User: What is the target, and where on it is the binding site?

The target sequence is MPHNFVLIYRGSLINVMSLSDALSTKGIVPIVKDPQESARLAGFASMTQQQTLWVHKSEEQQALQSLKSLAL

The starting nanobody (VHH) is QVQLVESGGGLVQAGGSLRLSCAASGSTSNIFDMGWYRQAPGKQRELVAVITRYGGPTYADSVEGRSTISSDNAKNTVYLQLSSLKPEDTAVYYCNAIEYYDDPDEDEVEYWGQGTQVTVSS

Advisor: The target is a DUF2007 domain-containing protein from unclassified Flavobacteriaceae. Its modelled site spans strand residues F5 to R10, I31, K33, T52 and W54, with neighbouring helices and loops. All structures and binding effects here are predictions from computer-built interfaces, not measurements. Numbering runs sequentially along each chain, not by an antibody scheme.

User: Take Y101I, in the binder's CDR3. What does the tyrosine touch, and is this mutant expected to bind worse than the parent sequence, meaning the best design so far?

Advisor: The starting nanobody has no reliable placement on the target, so its contacts are unknown throughout. No, predicted binding is about equal. The mutant is also unplaced, and the change is not kept.

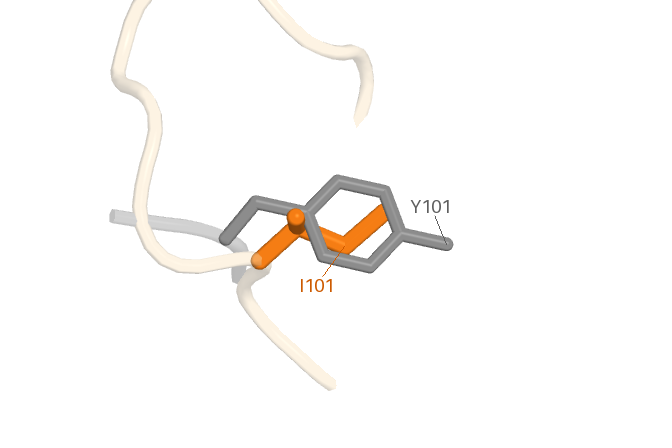
Binder change Y101I has its old side chain in gray and its new one in orange; target residues, blue in close-ups, are too distant to appear. In every panel, a dashed line is a polar contact in that particular model; the text counts only contacts that most of the models share.

User: Determine whether Y54V in CDR2 with Y100F in CDR3 retains, exceeds or falls short of the parent sequence's predicted binding.

Advisor: It falls short. One change removes an aromatic ring and the other a hydroxyl, but this mutant cannot separate their effects, and its pose is uncertain.

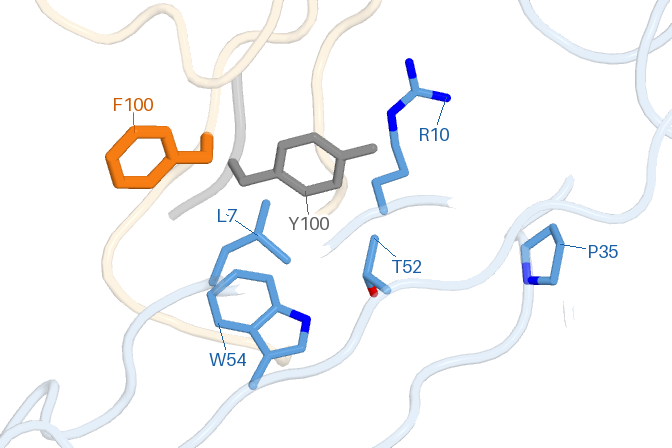
Binder change Y100F is shown with target L7, R10, T52 and W54.

User: I need a binder at least as good as the parent sequence. Does F32V, in CDR1, clear that bar?

Advisor: No, it is predicted to fall short. No dependable contacts emerge, though valine may offer too little hydrophobic surface to replace the ring.

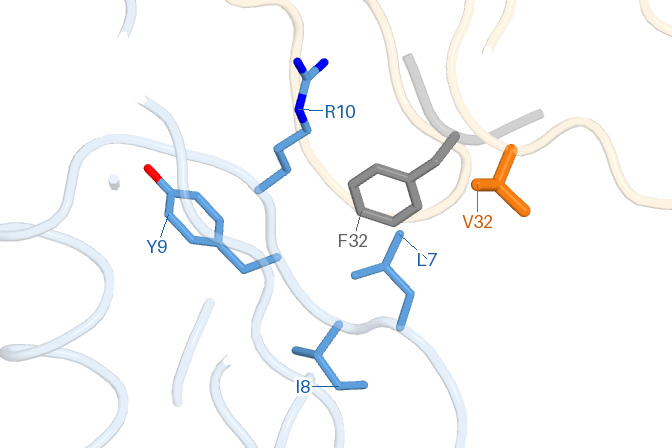
Binder change F32V is shown with target L7, I8, Y9 and R10.

User: Is predicted binding diminished with D107S, in CDR3?

Advisor: No, it is undiminished. The pose stays unresolved, but the negative charge seems dispensable here. With no gain, the parent sequence stands.

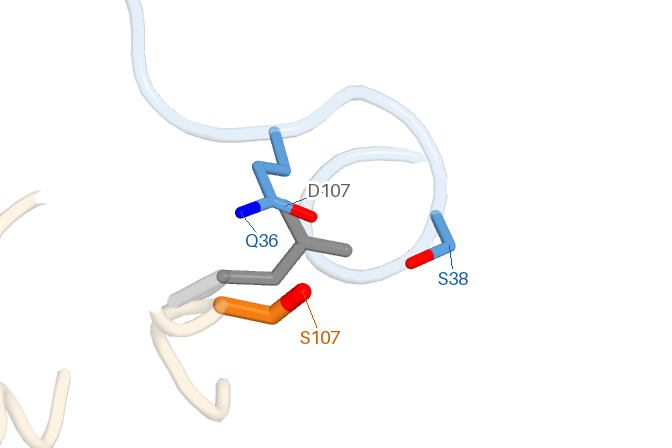
Binder change D107S appears with target Q36 and S38.

User: Is the mutant combining F32L in CDR1 and Y54R in CDR2 expected to bind worse?

Advisor: Yes, worse. Two aromatic rings go at once, and either loss could be responsible. There is no trustworthy pose to explain it.

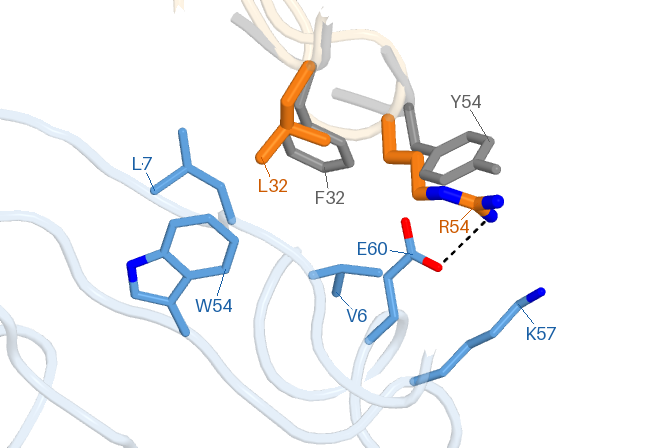
Binder changes F32L and Y54R appear with target V6, L7, W54, K57 and E60, the old binder overlaid on the new pose.

User: Does E110R, in CDR3, retain, exceed or fall short of the parent sequence's predicted binding?

Advisor: It retains it. The binder's new R110 lies close to target R10, positive beside positive. Repulsion might cancel any benefit of the change, which is not kept.

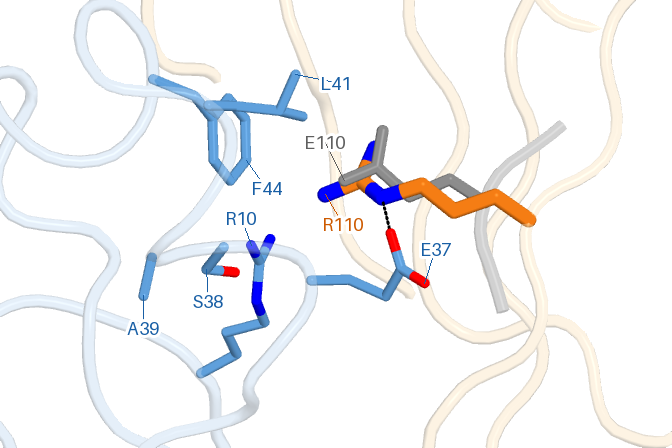
Binder change E110R is shown with target R10, E37, S38, L41 and F44.

User: Is Y54R alone predicted to be at least as good as the parent sequence?

Advisor: No, it falls short. Its contacts cannot be assigned, but a flexible, charged side chain seems a poor substitute for this CDR2 aromatic ring.

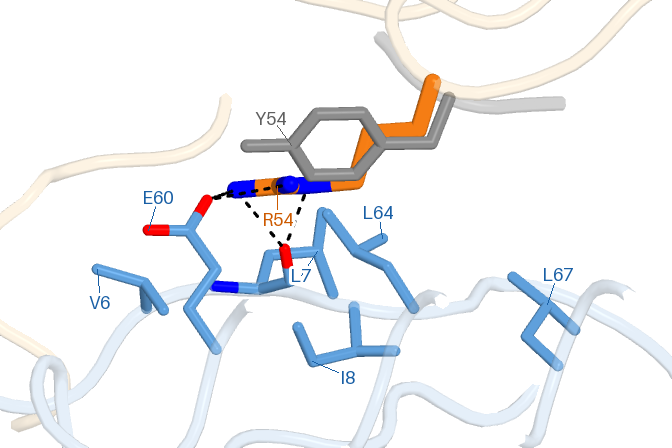
Binder change Y54R appears with target I8, E60, L64 and L67.

User: Is modelled binding diminished with F32L alone?

Advisor: Yes, diminished, again without a settled pose. Leucine and valine are both hydrophobic and both lose ground, suggesting that this CDR1 position needs phenylalanine's size or flat shape.

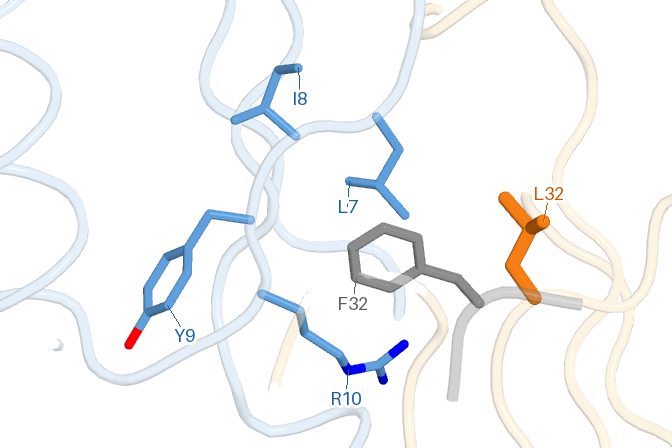
Binder change F32L is shown with target L7, I8, Y9 and R10.

User: Is the CDR3 mutant D107A expected to bind worse?

Advisor: No, about equally, and it is not kept. Placement remains uncertain, but alanine and serine together suggest that the aspartate contributes little.

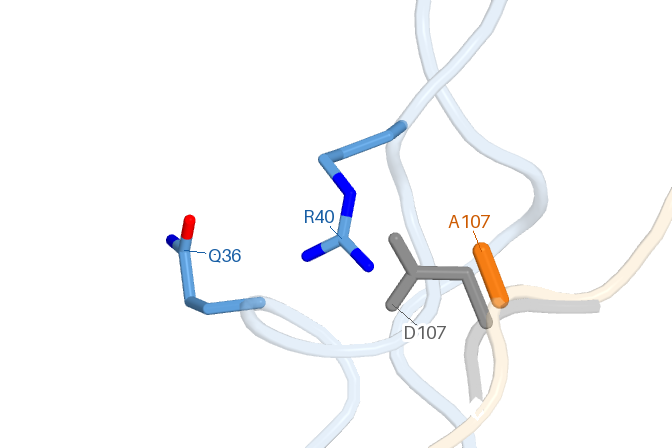
Binder change D107A appears with target Q36 and R40.

User: Determine whether D33W, in CDR1, retains, exceeds or falls short of the parent sequence's computed binding.

Advisor: It falls short. No reliable contacts show why; the lost negative charge or the bulky indole could each be the cause.

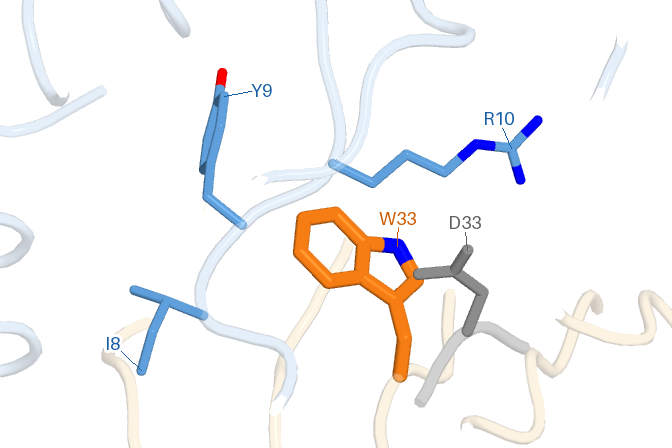
Binder change D33W is shown with target I8, Y9 and R10.

User: I need to at least match the parent sequence. Does D102Q, in CDR3, manage that?

Advisor: Yes, it matches it in the predictions, though its pose is unclear. A neutral, polar side chain seems tolerated in this background. The starting nanobody remains the parent sequence.

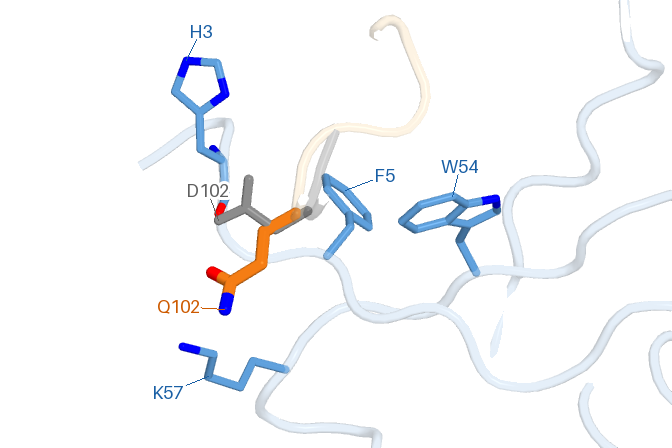
Binder change D102Q appears with target H3, F5, W54 and K57.

User: Is predicted binding diminished when D33E in CDR1 comes with Y100F in CDR3?

Advisor: No, it is enhanced, and this mutant becomes the parent sequence. The binder now has a defined pose: its E33 forms a salt bridge with target R10, and its F100 rests against target L7, R10, T52 and W54.

Glutamate's extra methylene may help the charge reach the arginine, while a ring without a hydroxyl may suit that largely nonpolar patch of strands. Neither change appears alone, so neither can take the credit.

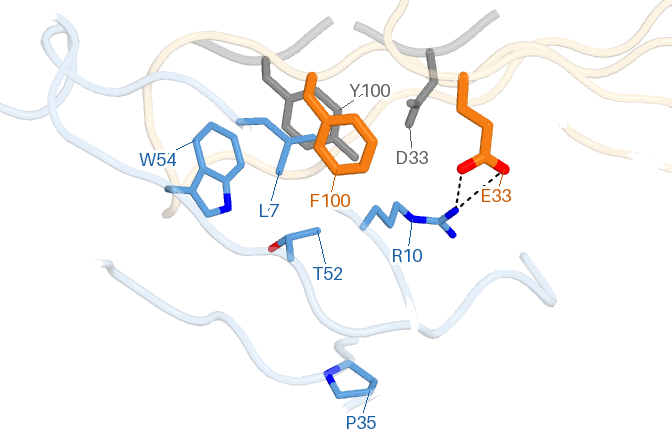
Binder changes D33E and Y100F are shown with target L7, R10, T52 and W54.

User: What does binder D102 touch in this parent sequence, and is D102Y expected to bind worse?

Advisor: This CDR3 aspartate lies against target H3 and hydrogen-bonds to it, makes a backbone-to-backbone hydrogen bond with target F5, and forms a salt bridge with target K57. Yes, predicted binding is worse, and the pose becomes uncertain. Losing the salt bridge may matter, but glutamine is tolerated in the starting background, so tyrosine's bulk is also a plausible cause.

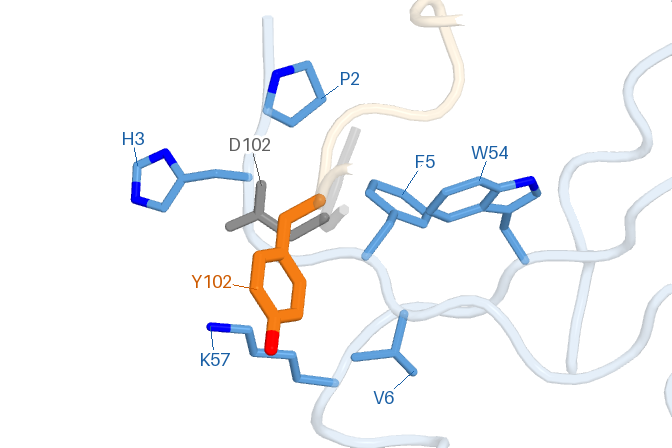
Binder change D102Y appears with target H3, F5, W54 and K57.

User: Does Y54V alone retain, exceed or fall short of the parent sequence's predicted binding?

Advisor: In CDR2, Y54 nestles against target I8, L64 and L67 and hydrogen-bonds to target E60. The mutant falls short and cannot be placed reliably. Valine is probably too short to cover this hydrophobic patch between strand and helix, and it has no hydroxyl to offer.

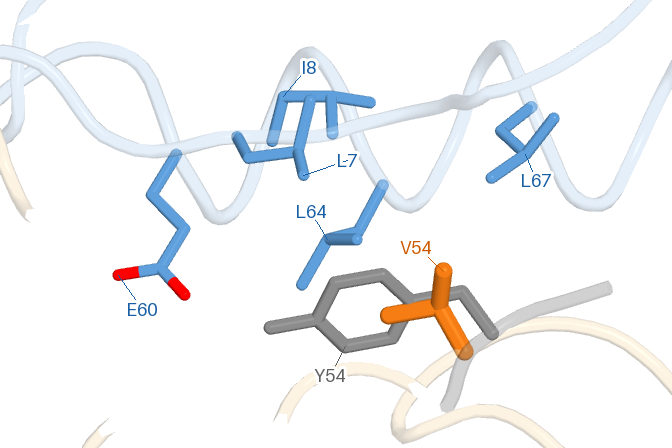
Binder change Y54V is shown with target I8, E60, L64 and L67.

User: With the parent sequence as the bar, does D103W clear it?

Advisor: D103, in CDR3, sits against target P2. No, the mutant is predicted to fall far short, and the defined pose is lost. That modest contact does not explain so large a drop. Tryptophan might crowd the interface or distort the loop.

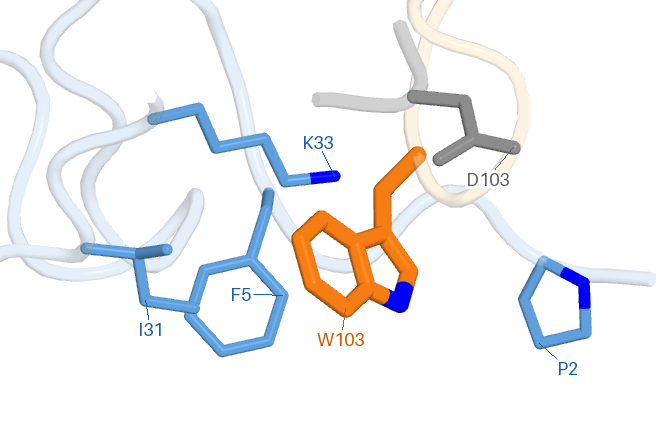
Binder change D103W appears with target P2, F5, I31 and K33.

User: Is predicted binding diminished with E108P?

Advisor: E108, in CDR3, hydrogen-bonds to target S38. No, predicted binding is enhanced, and E108P joins the parent sequence. The proline makes no lasting contact with the target, so contacts do not explain the gain. By restricting the backbone, it may hold CDR3 in a shape suited to binding.

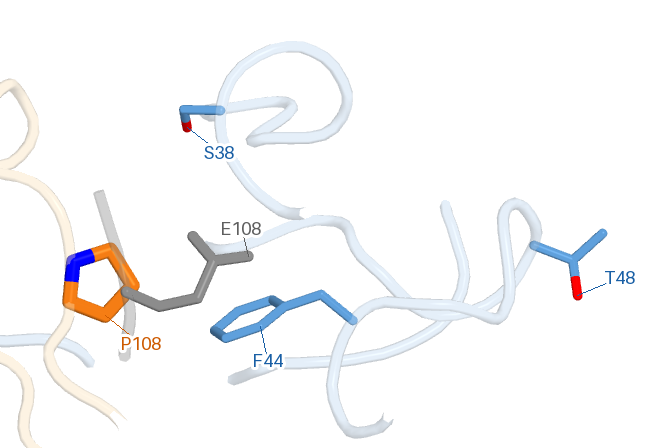
Binder change E108P is shown with target S38, F44 and T48.

User: Is the P57A mutant expected to bind worse?

Advisor: P57, in CDR2, has no persistent contact with the target. No, predicted binding is better, and P57A is carried forward too. Alanine has no stable contact either, so the effect is presumably indirect, perhaps letting the loop that carries binder Y54 settle more comfortably.

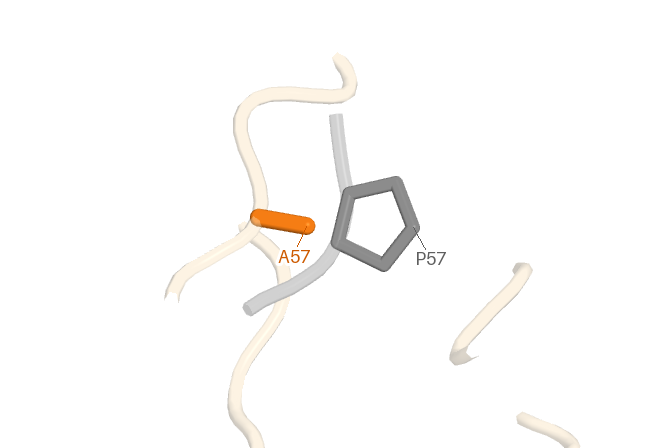
Binder change P57A is shown with no target residue near enough to draw.

User: Determine whether Y54H retains, exceeds or falls short of the parent sequence's predicted binding.

Advisor: Here the CDR2 tyrosine still lies against target I8, L64 and L67. The mutant falls far short and is not kept. H54 touches target L64 and L67 but loses I8, while binder E110 gains a contact with target L41. Histidine is smaller and more polar. Taken with valine and arginine, it suggests that this patch favors a large, mostly nonpolar ring.

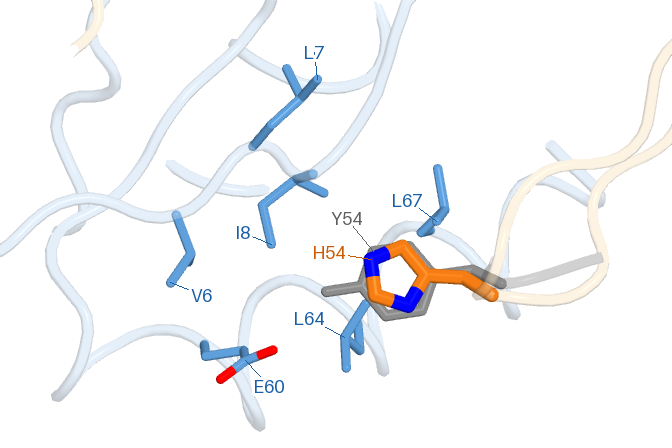
Binder change Y54H appears with target I8, E60, L64 and L67.

User: Which design is best overall?

Advisor: The one carrying D33E, P57A, Y100F and E108P. It is predicted to bind far better than the starting nanobody, with moderate confidence in the modelled interface.

Its sequence is QVQLVESGGGLVQAGGSLRLSCAASGSTSNIFEMGWYRQAPGKQRELVAVITRYGGATYADSVEGRSTISSDNAKNTVYLQLSSLKPEDTAVYYCNAIEFYDDPDEDPVEYWGQGTQVTVSS

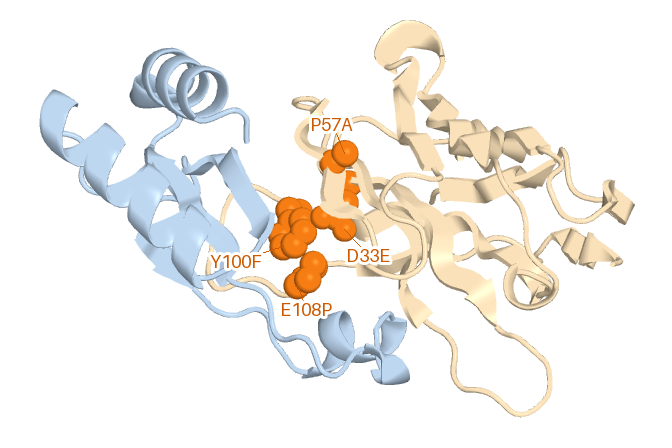
The whole final complex shows the target in pale blue and the binder in pale orange, with side chains that differ from the start as orange spheres.

User: What does this target want from a binder?

Advisor: The predictions favor aromatic rings on its hydrophobic surface. Binder F32 covers target L7, I8 and Y9; binder Y54 spans target I8, L64 and L67; and binder F100 meets target L7, R10, T52 and W54. Binder P104, never varied here, adds a compact ring against target F5, I31, K33 and W54.

They also favor acidic side chains facing the target's positive charges: binder E33, D102 and D105 pair with target R10, K57 and K33, respectively. D102 also touches target H3 and makes backbone hydrogen bonds with target N4 and F5. Away from direct contact, alanine at binder position 57 and proline at 108 are favored, possibly through loop shape.

The predictions argue against aliphatic replacements for binder F32, against smaller or charged replacements for Y54, and against bulky aromatics at binder positions 33, 102 and 103. The changes tried at 101, 107 and 110 make little predicted difference in the starting background.